Researcher: The target is a cyanobacterial FdxN element excision controlling factor protein: MDKLNLYRELIQKLLTARAKLRSKSDPVESQTIFDTTKDHYQLVHVGWKDSSTRIYGCVLHIDIKDGKIWVQHDGTEDAIADQLVSEGVPKQDIVIAYHAPHVRQYTEFAVG

The starting nanobody, numbered sequentially along its chain, is: EVQLVESGGGLVQAGGSLRLSCVASGITLENGWNAWYRQPPGNERDWVATIIVDDTNYADSVKGRFTVSRDNAKNTLYLQMNSLEPEDTATYYCWDFKEEIWGQGTLVTVSS

How does it sit?

Modeller: All structures and effects here are computed predictions, unconfirmed by experiment. The nanobody covers a target helix spanning D2 to K13 and a second patch from E87 to P90. Its CDR1 residue W33 bridges them, touching L6, Y7, L10, E87 and V89. In CDR2, I52, V53 and D55 meet target K3, while N57 rests on P90. Framework W47 and CDR2 T50 cover target G88, and CDR3 residues F97, K98 and E100 lie along the helix.

Researcher: What does N34->H + V53->S do?

Modeller: The predicted effect is negative, and the binder has no reliable placement. Its N34 has no steady target contact, whereas V53 lies against target D2 and K3. Serine may give up useful packing, or histidine may disturb CDR1; the two cannot be separated.

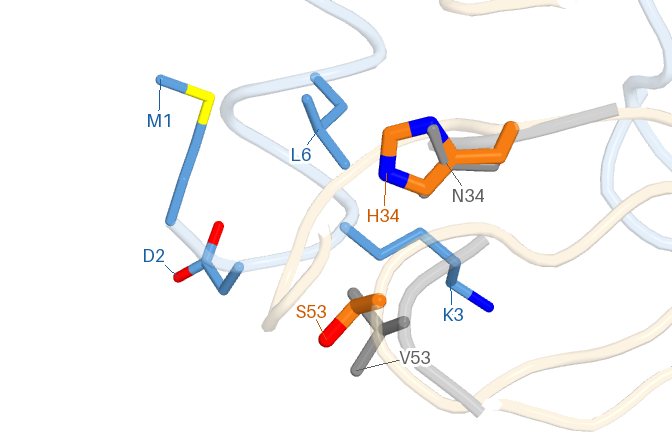
V53->S and N34->H near target M1, D2, K3 and L6, with old side chains gray, new ones orange and target residues blue. Only one of the repeated predictions is pictured each time, with dashes for its possible hydrogen bonds; only those that persist from model to model count as bonds in the text.

Researcher: And W95->E in CDR3?

Modeller: That has a negative predicted effect, with no dependable pose. Binder W95 only grazes target E87. Glutamate could repel that acid or remove support within the nanobody. The starting sequence remains the working design.

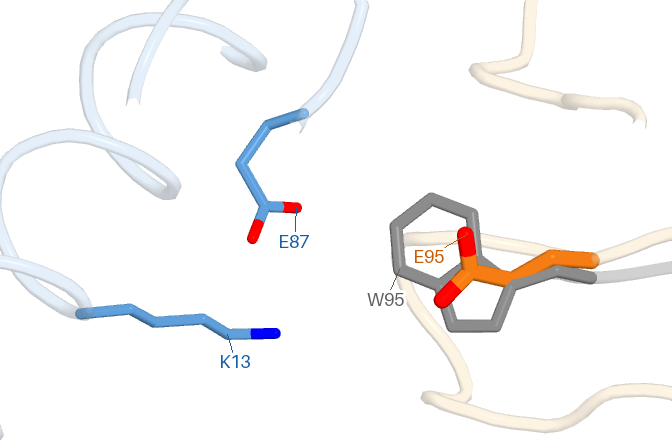
W95->E beside target K13 and E87.

Researcher: What about F97->L?

Modeller: The predicted effect is positive, making this the working design. Phenylalanine touches target L6, E9, L10 and K13; leucine keeps only L10. Binder K98 loses its salt bridge to E9, and W33 its packing against E87. However, W47 reaches target S86 and N57 hydrogen-bonds to the G88 backbone. The smaller side chain may let the nanobody settle better onto that second patch.

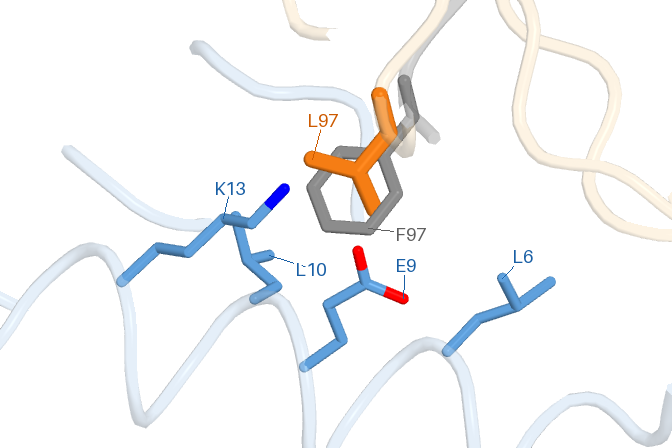
F97->L with target L6, E9, L10 and K13.

Researcher: How does I52->F + E100->V fare?

Modeller: Its predicted effect is strongly negative, leaving the binding mode uncertain. In the working design, I52 fits against target K3 and L6, and E100 forms a salt bridge with K13. A ring could crowd the first site, and valine cannot pair with lysine. Either might be responsible.

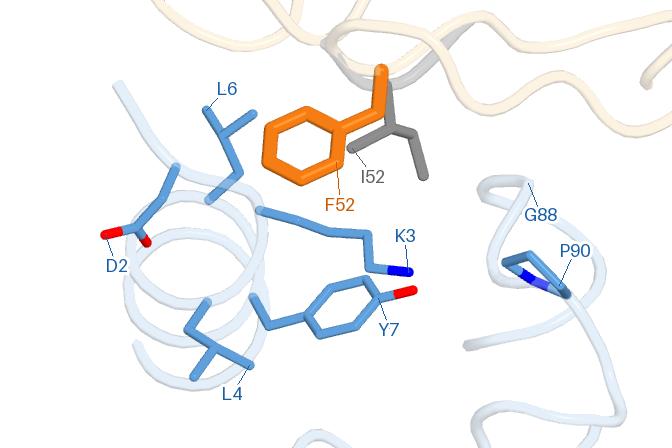
I52->F overlaid on the earlier pose, among target D2, K3, L4, L6, Y7, G88 and P90.

Researcher: And N31->S + L97->M?

Modeller: The predicted effect is neutral, so the working design stands. Either residue at binder position 31 just brushes target M1 and L6. Flexible methionine keeps leucine's contact with target L10 and adds L6 and K13, but the extra reach brings the pair no net benefit.

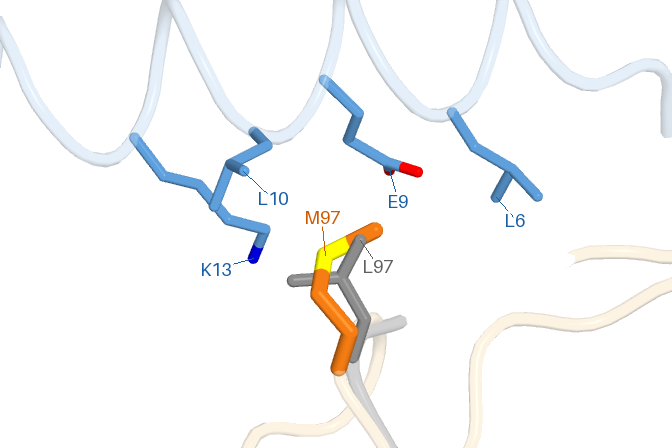
L97->M with target L6, E9, L10 and K13.

Researcher: What happens with I52->P?

Modeller: A large negative effect is predicted, and no trustworthy pose emerges. Proline replaces the isoleucine lying against target K3 and L6. It is shorter and constrains the backbone, so it could spoil both that packing and the shape of CDR2.

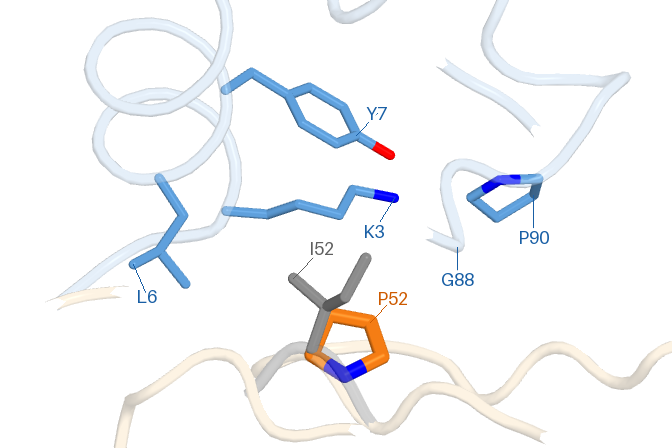
I52->P overlaid on the earlier pose, near target K3, L6, Y7, G88 and P90.

Researcher: What about N31->Y + N57->Y?

Modeller: Together their predicted effect is strongly negative, without a settled placement. Binder N31 is peripheral, but N57 hydrogen-bonds to the target's G88 backbone and touches P90. Tyrosine probably cannot reproduce that short polar link, though the mutation at 31 may also contribute.

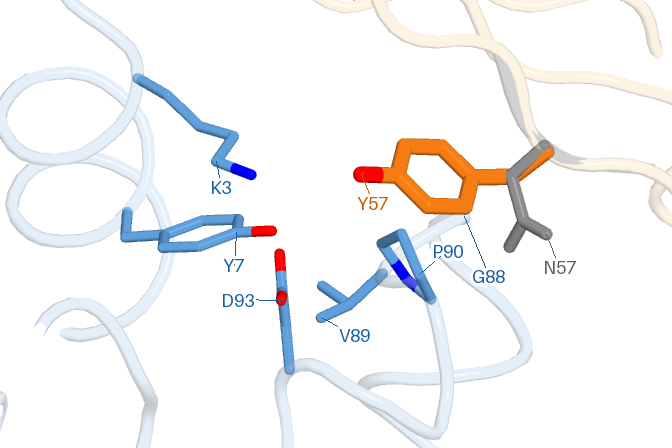
N57->Y overlaid on the earlier pose, with target K3, Y7, G88, V89, P90 and D93.

Researcher: And L97->I?

Modeller: The prediction shows a sharply negative effect and no convincing pose. Leucine contacts target L10, and isoleucine is equally large and similarly hydrophobic. It branches closer to the backbone, however, which may suit neither the CDR3 conformation nor the space against the helix.

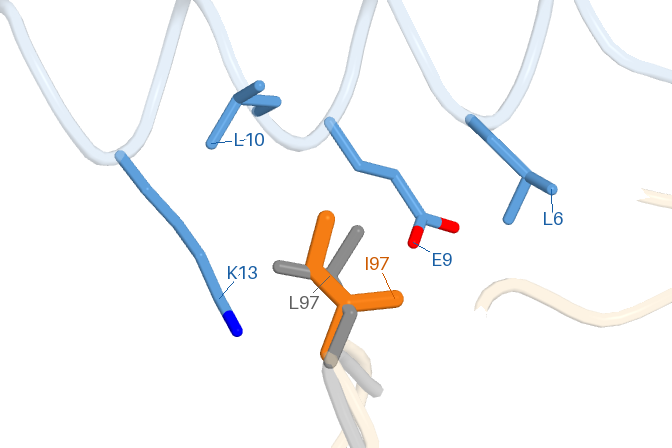
L97->I with target L6, E9, L10 and K13.

Researcher: What does N57->L do?

Modeller: The predicted effect is heavily negative, and the placement becomes unreliable. Leucine resembles asparagine in shape but lacks the amide that bonds to the target's G88 backbone. This single mutation suggests that polarity matters here more than hydrophobic contact with target P90.

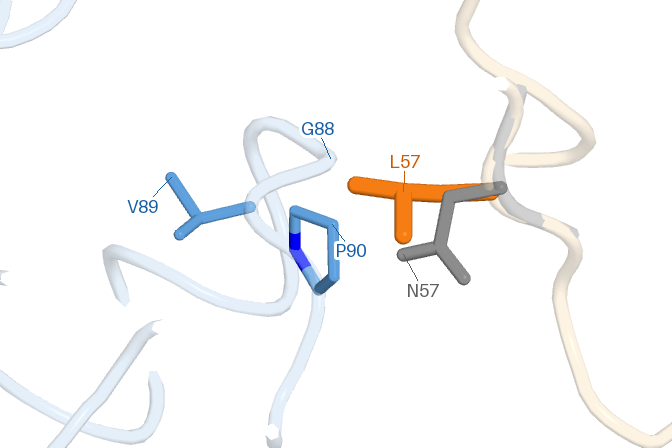
N57->L overlaid on the earlier pose, beside target G88, V89 and P90.

Researcher: How about D55->E + E100->W?

Modeller: The pair has a positive predicted effect and enters the working design. Binder E55 preserves the salt bridge to target K3, although it lies near the like-charged D93. W100 gives up glutamate's salt bridge but lies against target L10 and K13, and binder L97 gains L6. Covering more nonpolar helix surface is a plausible benefit, but neither mutation can be credited alone.

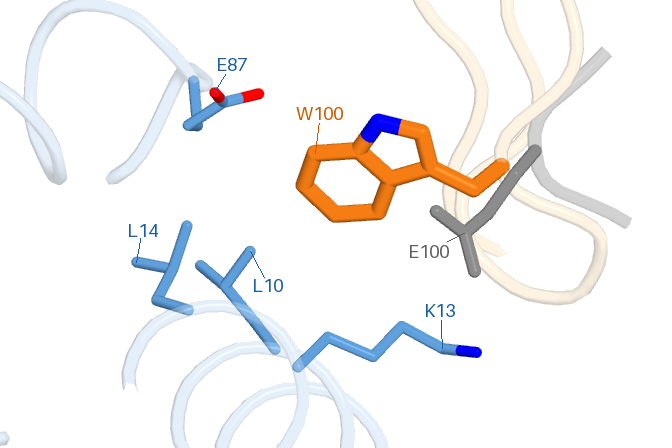
E100->W with target L10, K13, L14 and E87.

Researcher: And V53->P?

Modeller: Here the predicted effect is negative. Valine rests against target D2, whereas proline only skims L6. Binder W33 also loses its hydrogen bond to the E87 backbone, and L97 its contact with L6. A stiffened CDR2 may shift the whole interface.

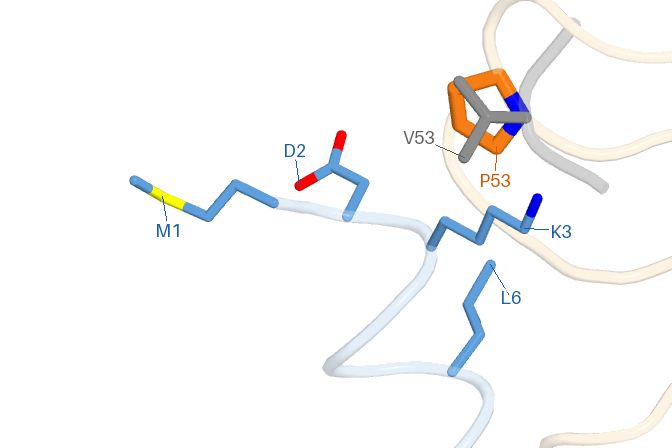
V53->P near target M1, D2, K3 and L6.

Researcher: What about L97->Y?

Modeller: Its predicted effect is strongly negative, with no credible pose. Binder L97 now touches target L6, E9 and L10. Phenylalanine fits here in the starting design, so a ring alone is an incomplete explanation; tyrosine's hydroxyl or the changed surroundings may matter.

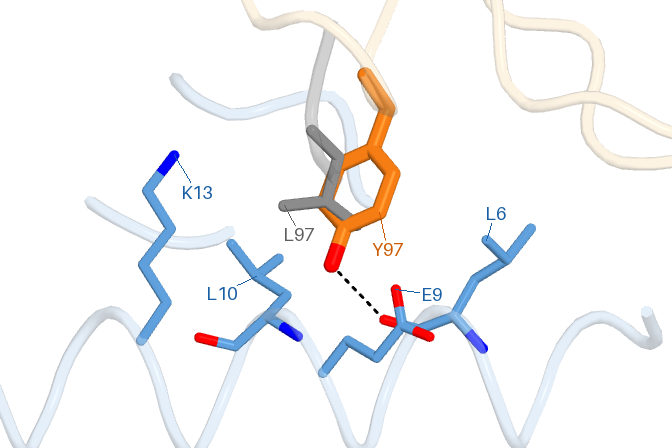
L97->Y with target L6, E9, L10 and K13.

Researcher: And L97->N?

Modeller: That too gives a large negative predicted effect and an unresolved placement. Asparagine is close to leucine in size, but its amide is probably a poor partner for the target's nonpolar L6 and L10.

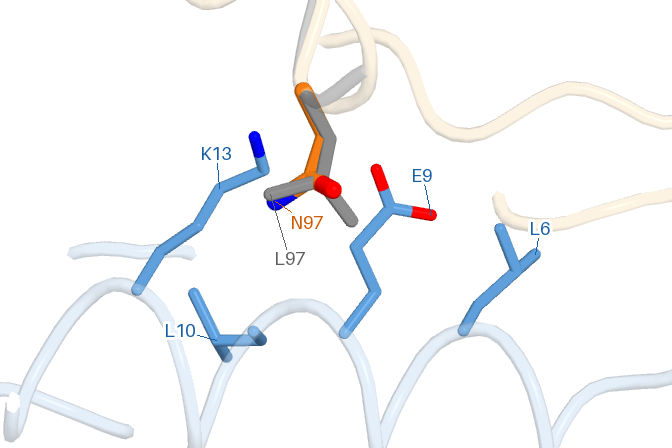
L97->N overlaid on the earlier pose, with target L6, E9, L10 and K13.

Researcher: What does W33->F do?

Modeller: A positive effect is predicted, and the working design takes it on. Phenylalanine retains target L6, Y7, L10 and V89, and touches E87 without tryptophan's hydrogen bond to its backbone. Binder T50 now bonds to that backbone, and W47 gains contact with E87. The smaller ring seems to let these neighbours approach.

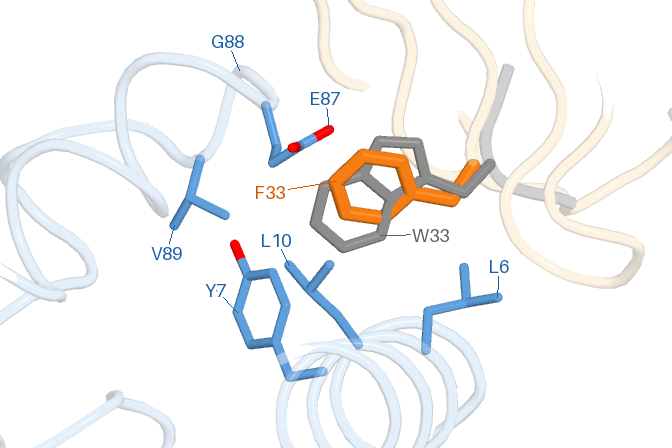
W33->F among target L6, Y7, L10, E87, G88 and V89.

Researcher: How does G32->S + N57->F fare?

Modeller: The predicted effect is strongly negative. Binder position 32 still only brushes target L6. F57 rests on target P90 but forfeits the G88 backbone bond, and the links from binder W47 and T50 to E87 disappear. This agrees with the other replacements of N57, although losing glycine's flexibility could contribute.

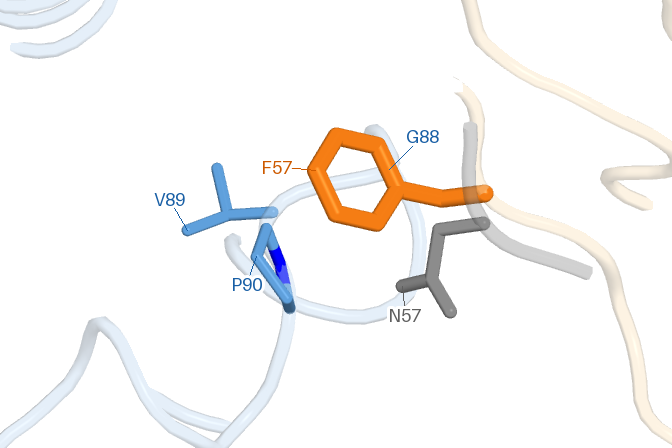
N57->F beside target G88, V89 and P90.

Researcher: And F33->W + W100->N?

Modeller: The predicted effect is severely negative, with no dependable pose. Binder F33 bridges both patches, and W100 covers target L10, K13 and L14. The design preceding W33->F differs from this one only at position 100 and holds its pose. That implicates asparagine, which is probably too small and polar for this surface.

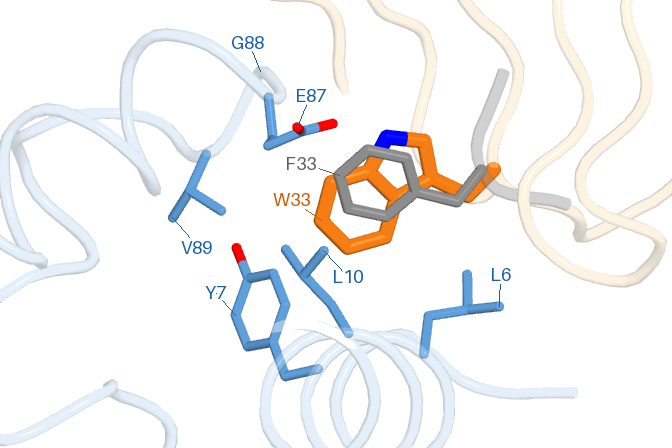
F33->W among target L6, Y7, L10, E87, G88 and V89.

Researcher: Which design comes out best?

Modeller: The one carrying W33->F + D55->E + F97->L + E100->W, which has a confident predicted interface and is modelled as far better than the start: EVQLVESGGGLVQAGGSLRLSCVASGITLENGFNAWYRQPPGNERDWVATIIVDETNYADSVKGRFTVSRDNAKNTLYLQMNSLEPEDTATYYCWDLKEWIWGQGTLVTVSS

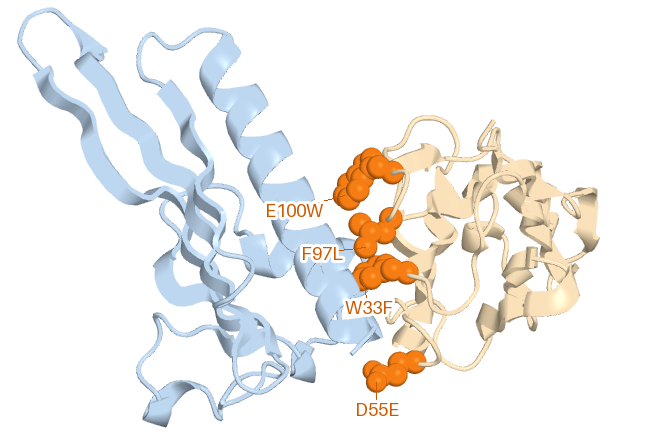
The final complex, with the target pale blue, the binder pale orange and side chains that differ from the start as orange spheres.

Researcher: What does this target want from a binder?

Modeller: The predictions favor hydrophobic cover over its L6, Y7, L10 and L14, supplied by binder F33, L97 and W100. Position 33 prefers phenylalanine to tryptophan, and 97 suits leucine or possibly methionine. The backbone of target S86, E87 and G88 takes hydrogen bonds from binder Y37, T50 and N57 respectively, with W47 packed alongside. Target K3 is met by I52 and an acid at 55, and K13 by backbone bonds from L97 and K98.

The predictions argue against proline at binder positions 52 or 53, glutamate at 95, isoleucine, tyrosine or asparagine at 97, asparagine at 100, and hydrophobic or aromatic replacements for N57.